# Mutating a minibinder against an actinomycete ester cyclase

The target is an ester cyclase from Actinomycetes, or possibly one domain of it.

Target sequence: MSAIENKAVVQEFYDQWNAGTIDFERLVDADVANHQPDRDPERGLDNFRRAIQGVVTAVPDSKWTTIRLIAEGDLVVCHNTWSGTYGGDVFRGIPTVEGSRFSVEHVHIYRLTEGRIAEHWVVRDDLGMMVQIGAVSTPK

The starting design is a 69-residue minibinder: SEEKKLEDIVEVFLNQQKPFLSEKIRKKLRKYYLEEKKKMSFEEKIKEIQEFSEELIEAVLNKDYDFIN

In silico complex, binder last:
């Protein structure tokens, strides 16, 4: 698959997420690996769907806005903004201000195989989110 | 190229950390990922950034700002 086609798959994934209509079987490989910082990747479409459902549960109005896509070879880097209203009162074990809105930048990295998402990494701005939802304060 | 993609990821990450990491530390991390560890694979570098991000969150939650700033 070309870099242009791989970028289109990743953009379509976020467009479908924003619409609440992700077609996982079409866009995501059955053996997708979702990489974690301190443990082995979670594998399989059911785990990937569950991770996304967790996000939707915590932030029902999630919106992803693409800043840019960079594709080369089988990798696509998506630099985007994740925004919404945090629906919980605890984040990472820390009390939050209920119903806080947030907007943070993420970098998502995807490997595509035959036009499907086969691997995922993310660099999240969780500290930025925690500041915006009242879990932490910035230092002076 | 992989260098360009990594540079973009590193810069986004470091910019996000400005409230918590001094410019001196951010310059050291930039040099580390983009110059000193060139032979480390792209995937390995991303994993290290993820791990550092978790360490920074832990430091912030424990109020250990002084060694980060």
């Amino acid at each position: 698959m070309s870099a242009i086609e791989n970028k289109a798959v990743v953009q379509e994934f976020y467009d479908q997420w924003n619409a609440g209509t992700i077609d996982f079987e079409r866009l995501v490989d059955a053996d997708v690996a979702n990489h974690q910082p301190d443990r082995d990747p979670e594998r399989g479409l059911d785990n990937f769907r569950r991770a996304i459902q967790g996000v939707v549960t915590a932030v029902p109005d999630s919106k992803w806005t693409t800043i840019r896509l960079i594709a080369e070879g089988d990798l696509v880097v998506c630099h985007n903004t994740w925004s919404g209203t945090y629906g919980g009162d605890v984040f990472r074990g820390i009390p939050t201000v209920e119903g806080s809105r947030f907007s943070v930048e993420h970098v998502h990295i995807y490997r595509l195989t035959e036009g499907r998402i086969a691997e995922h990494w993310v660099v999240r701005d969780d500290l930025g989110m925690m500041v915006q939802i009242g879990a932490v304060s910035t230092p002076k | 190229s992989e260098e360009k993609k990594l540079e973009d990821i590193v810069e986004v990450f470091l910019n996000q950390q400005k409230p918590f990491l001094s410019e001196k530390i951010r310059k050291k991390l930039r040099k580390y990922y983009l110059e000193e560890k060139k032979k480390m694979s792209f995937e390995e570098k991303i994993k290290e950034i993820q791990e550092f991000s978790e360490e920074l969150i832990e430091a912030v939650l424990n109020k250990d700002y002084d060694f980060i700033n």

The site spans a strand surface that includes the target's Ile70, Leu75, Val77 and Ile109, loops bearing Pro37 and Arg92, and a helical stretch around Leu127. The binder meets it mainly through helices 1 and 3. All structures and binding outcomes here are computed, and none comes from a measurement.

Each trial mutates the running best, initially the starting design, and is compared with it. Mutations always refer to binder residues.

## Trial 1: Glu55→Lys

Glu55, in helix 3, has no steady target contact. Introducing lysine leaves predicted affinity about the same. Lys55 also makes no steady contact, which probably explains why the charge reversal matters little. The starting design stays.

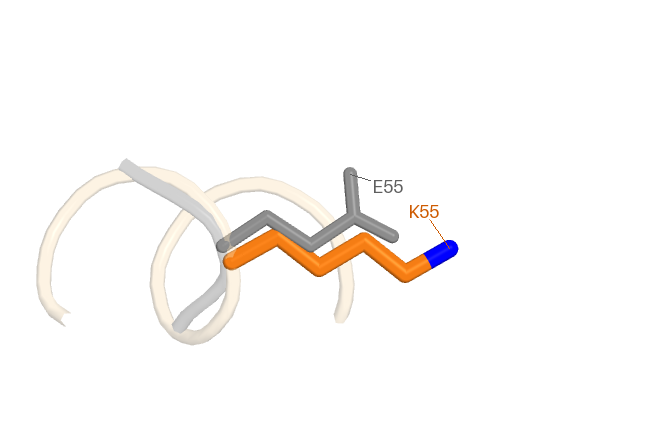
Glu55→Lys, with the old side chain gray and the new one orange; target residues, blue in other close-ups, are too distant to be drawn. Throughout, dashed lines are the polar contacts of just the one model drawn; some don't hold up in repeat predictions, and the text doesn't count them.

## Trial 2: Phe20→Leu

Phe20, in the loop after helix 1, rests against the target's Leu127, Val131, Thr138 and Pro139. There is reason to expect much weaker binding with leucine. The variant cannot be reliably placed on the target and is dropped. Leucine is also hydrophobic, so the ring's size and flat shape probably matter.

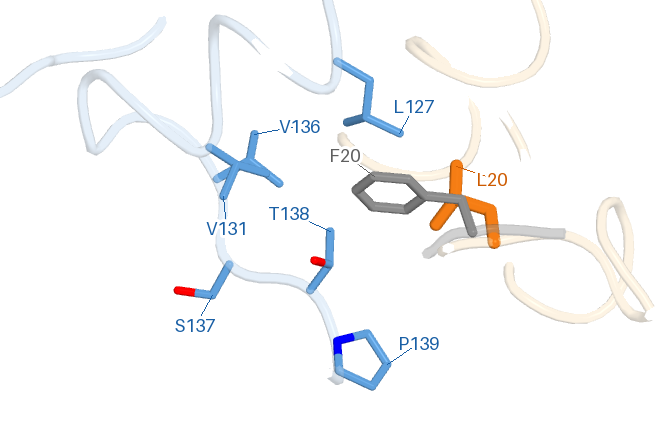
Phe20→Leu beside the target's Leu127, Val131 and Val136 through Pro139.

## Trial 3: Phe13→Trp/Phe20→Leu/Phe42→His

Phe13 in helix 1 contacts the target's Val123, Phe20 lies by Leu127, and Phe42 in helix 3 covers Leu75 and Ile109. Think of this set as a large downgrade to predicted binding. No dependable complex emerges, and it is discarded. Phe20→Leu does as much alone, so the other mutations cannot be judged.

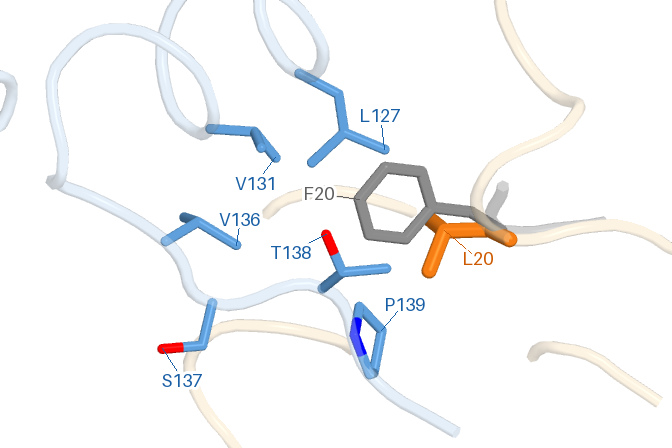
Phe20→Leu with the target's Leu127, Val131 and Val136 through Pro139.

## Trial 4: Gln16→Ile

Gln16, in helix 1, hydrogen-bonds to the backbone of the target's Glu105 and touches Asp125. Introducing isoleucine leaves modelled affinity essentially unchanged. Ile16 packs against both, while binder Pro19 loses Thr138. Packing may substitute for the hydrogen bond. Gln16 stays.

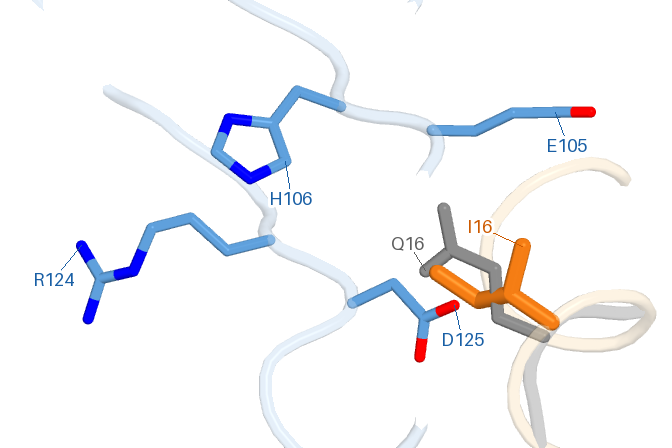
Gln16→Ile near the target's Glu105, His106, Arg124 and Asp125.

## Trial 5: Phe42→Gln/Glu51→Leu/Leu56→Gln

In helix 3, Phe42 contacts the target's Leu75 and Ile109, Glu51 touches Pro37, and Leu56 meets Leu127. Binding is expected to be far weaker with these mutations. The model finds no convincing placement, and the set is dropped. Putting polar glutamines against hydrophobic partners is a plausible cause, though no mutation is isolated.

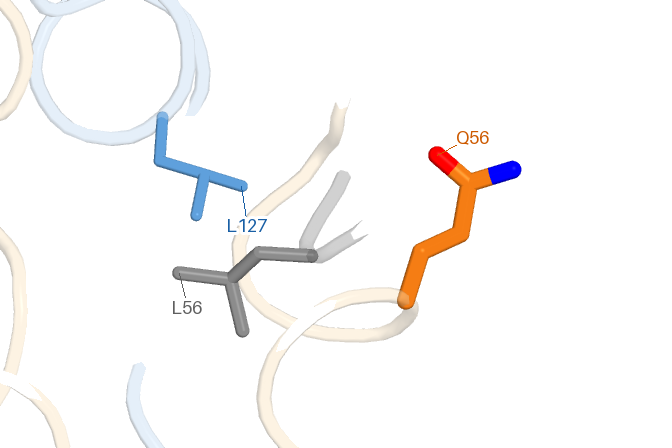
Leu56→Gln by the target's Leu127, with the variant overlaid on the earlier design's pose.

## Trial 6: Lys47→Phe/Glu51→Lys/Leu61→Ser

Also in helix 3, Lys47 hydrogen-bonds to the backbone of the target's Gln36, Glu51 touches Pro37, and Leu61 contacts Ile94 and Met130. Think of the combination as neutral for predicted binding. Phe47 only grazes Pro37 and Asp38, Lys51 has no steady partner, and Ser61 brushes Ile94, Met130 and Val136. Binder Ile57 picks up Met130, perhaps offsetting the losses. The starting design remains.

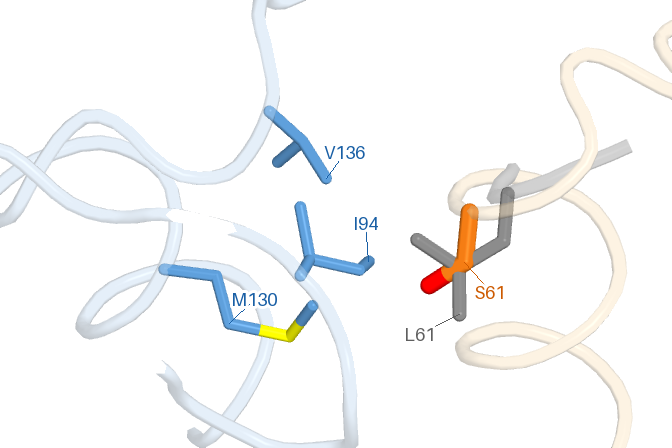
Leu61→Ser near the target's Ile94, Met130 and Val136.

## Trial 7: Lys5→Met

Lys5, in helix 1, lies against the target's Ile70 and Val77. Introducing methionine greatly increases predicted affinity. Met5 keeps both contacts and extends to Ala71, Glu72 and Leu75. A flexible, uncharged chain probably covers this largely hydrophobic patch better than one ending in a charge. Binder Gln50 also gains a hydrogen bond to the backbone of His35. This becomes the running best.

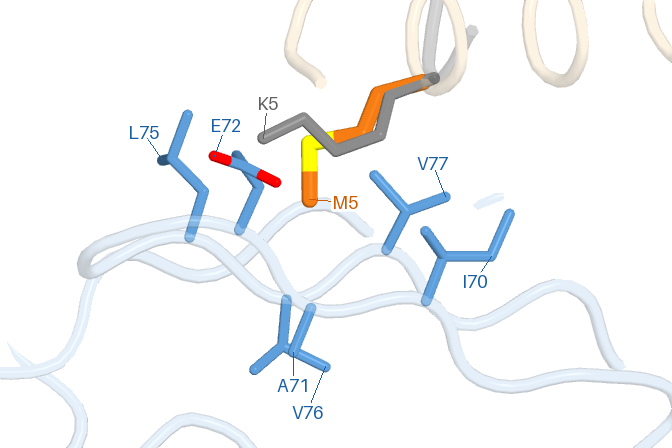
Lys5→Met against the target's Ile70 through Glu72 and Leu75 through Val77.

## Trial 8: Met5→Gln

Met5 spans the target's Ile70, Ala71, Glu72, Leu75 and Val77. There is reason to expect that glutamine makes binding much weaker. Gln5 hydrogen-bonds to the Ile70 backbone but packs only against Ile70 and Val77, and binder Gln50 loses its bond to His35. Reduced coverage of the patch is a likely cost. Met5 stays.

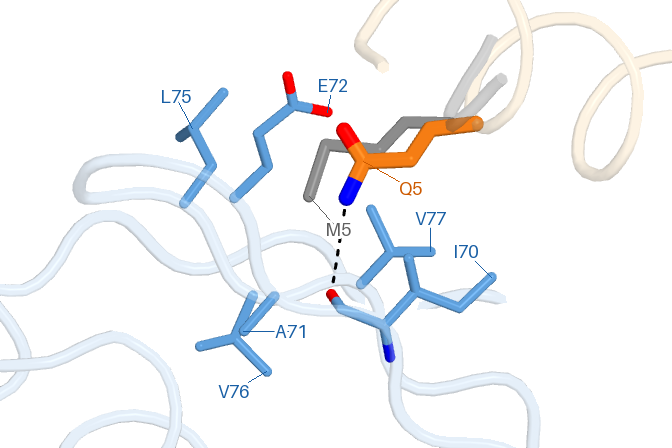
Met5→Gln against the target's Ile70 through Glu72 and Leu75 through Val77.

## Trial 9: Asp8→Leu/Gln16→Asn/Leu61→Val

Asp8, in helix 1, forms a salt bridge with the target's Arg68 and touches Ile70. Gln16 engages Glu105 and Asp125, while Leu61 contacts Ile94 and Met130. Think of this set as an upgrade to predicted binding. Leu8 gives up the salt bridge and packs against Ile70 and His79, Asn16 preserves glutamine's contacts, and Val61 retains only Ile94. Extra hydrophobic packing beside Met5 may help, but no mutation can be credited alone. All three enter the running best.

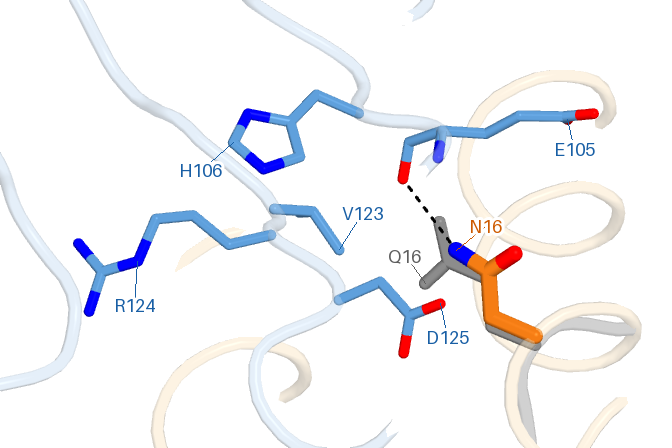
Gln16→Asn near the target's Glu105, His106 and Val123 through Asp125.

## Trial 10: Glu51→Leu

In the running best, Glu51 has no steady target partner. Introducing leucine leaves computed affinity about the same. Leu51 reaches the target's Pro37 and Asp38, but binder Glu54 loses its packing on both, so the contacts may simply change hands. The mutation is not kept.

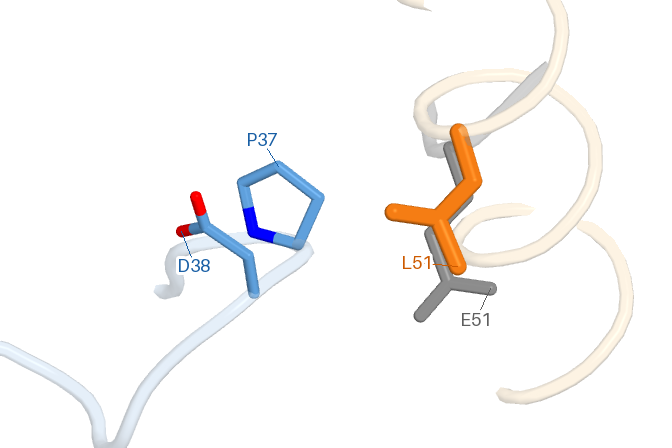
Glu51→Leu beside the target's Pro37 and Asp38.

## Trial 11: Glu2→Lys

Glu2, at the start of helix 1, only grazes the target's Glu72 and Leu75. Lysine is expected to make binding neither stronger nor weaker. Lys2 settles against Leu75, a peripheral contact that apparently adds little. Glu2 stays.

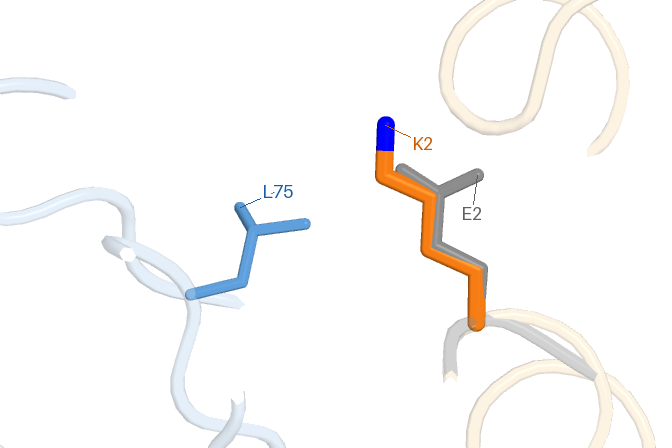
Glu2→Lys next to the target's Leu75.

## Trial 12: Met5→Gln/Glu43→Asp/Gln50→Glu

Met5 covers the patch around the target's Ile70. In helix 3, Glu43 pairs with Arg111 and touches Trp121, while Gln50 hydrogen-bonds to the His35 and Val122 backbones and contacts Pro37. Think of these mutations as a major downgrade to modelled binding. The variant has no trustworthy docked position and is dropped. Met5→Gln could account for this, though aspartate also has less reach and glutamate lacks glutamine's hydrogen-bond donor.

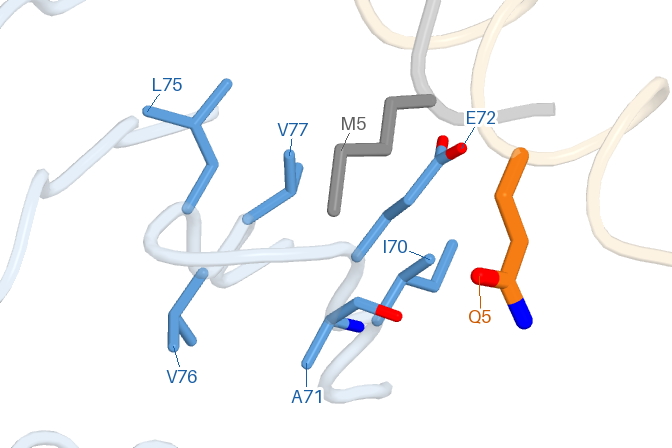
Met5→Gln by the target's Ile70 through Glu72 and Leu75 through Val77.

## Trial 13: Ser1→Ile/Met5→Phe/Leu8→Lys

The backbone of N-terminal Ser1 hydrogen-bonds to the target's Glu72, Met5 covers the adjoining patch, and Leu8 contacts Ile70 and His79. Introducing this set decreases predicted affinity. Phe5 reaches the same residues as methionine, but Ile1 merely packs against Glu72, and Lys8 loses His79 and brings positive charge near Arg68. Repulsion and the lost hydrogen bond are both plausible costs. The set is discarded.

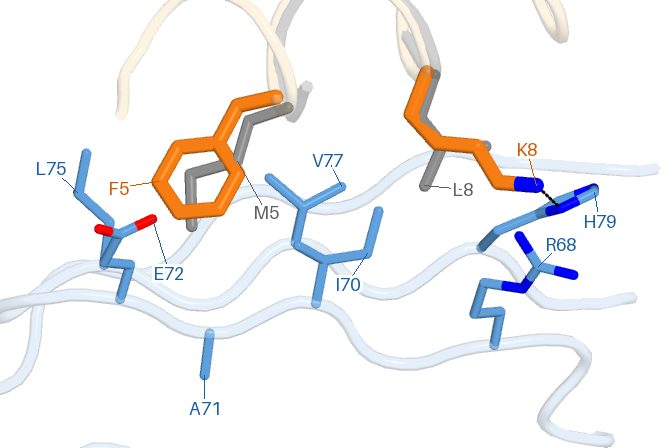
Met5→Phe and Leu8→Lys with the target's Arg68, Ile70 through Glu72, Leu75, Val77 and His79.

## Trial 14: Lys4→Ser/Met5→His/Glu54→Arg

Lys4, in helix 1, brushes the target's Ile70 next to Met5 and its patch. Glu54, in helix 3, touches Pro37 and Asp38, pairs with Arg92 and sits near the like-charged Asp126. There is reason to expect weaker binding from the combination. Ser4 makes only glancing contact, His5 misses Glu72, and Arg54 forms its salt bridge with Asp38 instead. Binder Gln50 loses its bond to His35. Poorer coverage at position 5 or the loss of Arg92 may be responsible. None is kept.

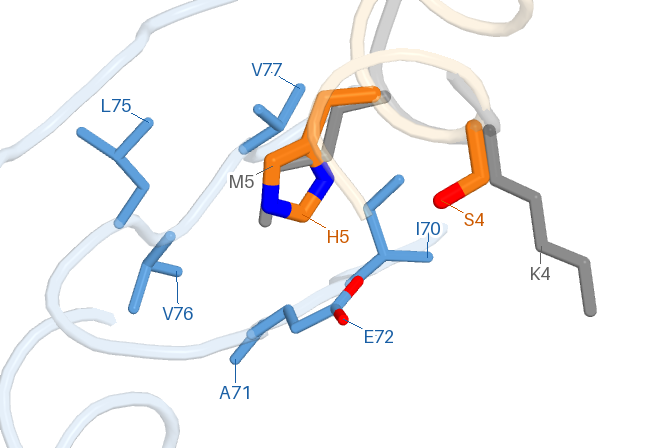
Met5→His and Lys4→Ser near the target's Ile70 through Glu72 and Leu75 through Val77.

## Trial 15: Gln17→Asn

Gln17, in helix 1, just reaches the target's Leu127. Think of asparagine here as neutral for predicted binding. Asn17 makes the same faint contact, suggesting that shortening this side chain costs little. Gln17 stays.

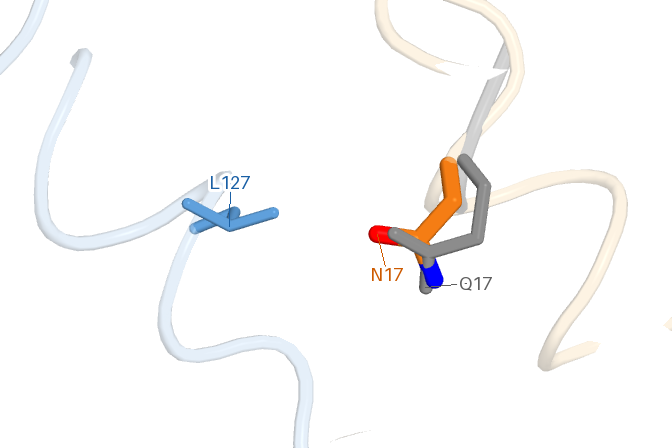
Gln17→Asn near the target's Leu127.

## Trial 16: Glu2→Arg/Met5→Gln/Lys63→Gly

Glu2 grazes the target's Glu72 and Leu75, Met5 covers the Ile70 patch, and Lys63, in the loop after helix 3, has no steady partner. Introducing this set leaves predicted affinity about the same. Arg2 packs against Leu75. Gln5 now hydrogen-bonds to the backbones of both Ile70 and Leu75, and contacts Glu72 as well as Ile70 and Val77. This fuller engagement may explain why glutamine is tolerated here, unlike in trial 8, but which accompanying mutation permits it is unclear. The running best is unchanged.

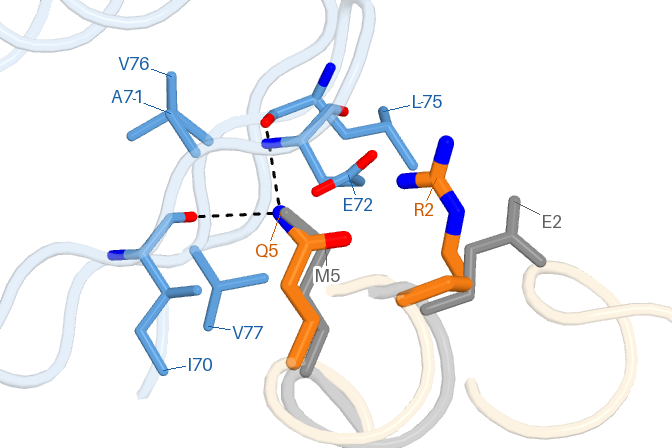
Met5→Gln and Glu2→Arg by the target's Ile70 through Glu72 and Leu75 through Val77.

## Trial 17: Lys4→Glu/Leu8→Asp/Gln50→Lys

Lys4 brushes the target's Ile70, Leu8 contacts Ile70 and His79, and Gln50 bonds to the His35 and Val122 backbones beside Pro37. Binding is expected to be weaker with these mutations. Glu4 packs against Ile70, and Asp8 regains Arg68 but loses His79. Lys50 keeps only Pro37, and binder Glu43 loses its salt bridge to Arg111. The missing polar contacts and reduced packing at position 8 may both contribute. The set is dropped.

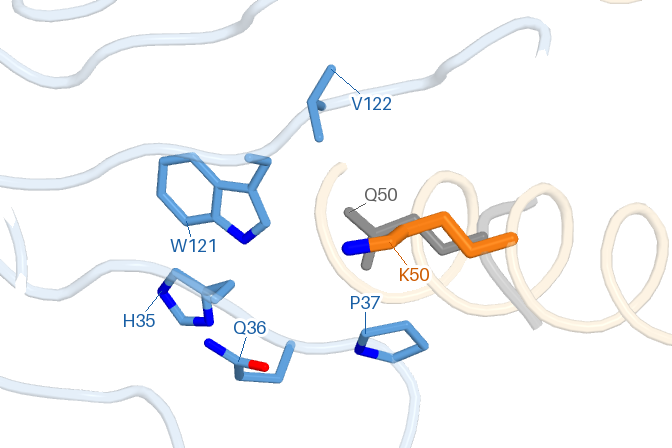
Gln50→Lys among the target's His35, Gln36, Pro37, Trp121 and Val122.

## Trial 18: Ser53→Tyr

Ser53, in helix 3, makes faint contact with the target's Arg124. Think of tyrosine as a neutral change for modelled binding. Tyr53 packs against Asp125 and Leu127 and hydrogen-bonds to the Asp126 and Leu127 backbones, while binder Gln50 loses its bond to His35. The contacts do not clearly explain why so much added interface brings no gain. Ser53 stays.

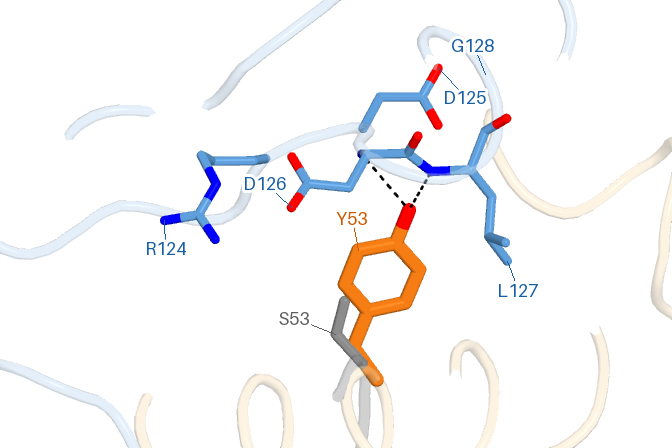
Ser53→Tyr beside the target's Arg124 through Gly128.

## The final design

The best design overall comes from trial 9 and carries Lys5→Met/Asp8→Leu/Gln16→Asn/Leu61→Val. Its interface is modelled with confidence, and it is predicted to bind far better than the starting design.

Final sequence: SEEKMLELIVEVFLNNQKPFLSEKIRKKLRKYYLEEKKKMSFEEKIKEIQEFSEELIEAVVNKDYDFIN

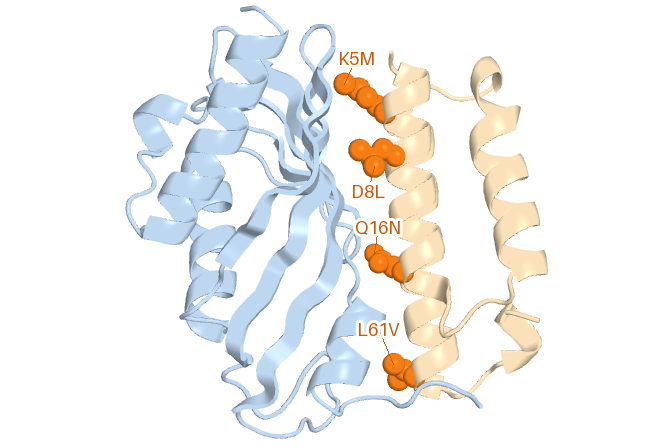
The final complex, with the target pale blue, the binder pale orange and the side chains that differ from the start as orange spheres.

## What this target wants from a binder

The predictions favor broad hydrophobic coverage of the target's strands. The clearest single gains and losses point to methionine at binder position 5, across Ile70, Leu75 and Val77, and phenylalanine at position 20, against Leu127, Val131 and Pro139. Leucine at position 8 also looks favorable, although that evidence comes from combined mutations.

Combined mutations likewise suggest keeping hydrophobic Phe42 and Leu56, glutamine at position 50 for hydrogen bonds to the target's backbone, and glutamates at 43 and 54 facing the target's Arg111 and Arg92. Binder positions 2, 16, 17, 51, 53, 55 and 61 tolerate the substitutions tried, and added contacts there do not necessarily improve predicted binding.

The predictions argue against leucine at position 20, lysine at 5 and, more tentatively, positive charge at 8 near the target's Arg68. Glutamine at position 5 is risky, tolerated only alongside Glu2→Arg/Lys63→Gly.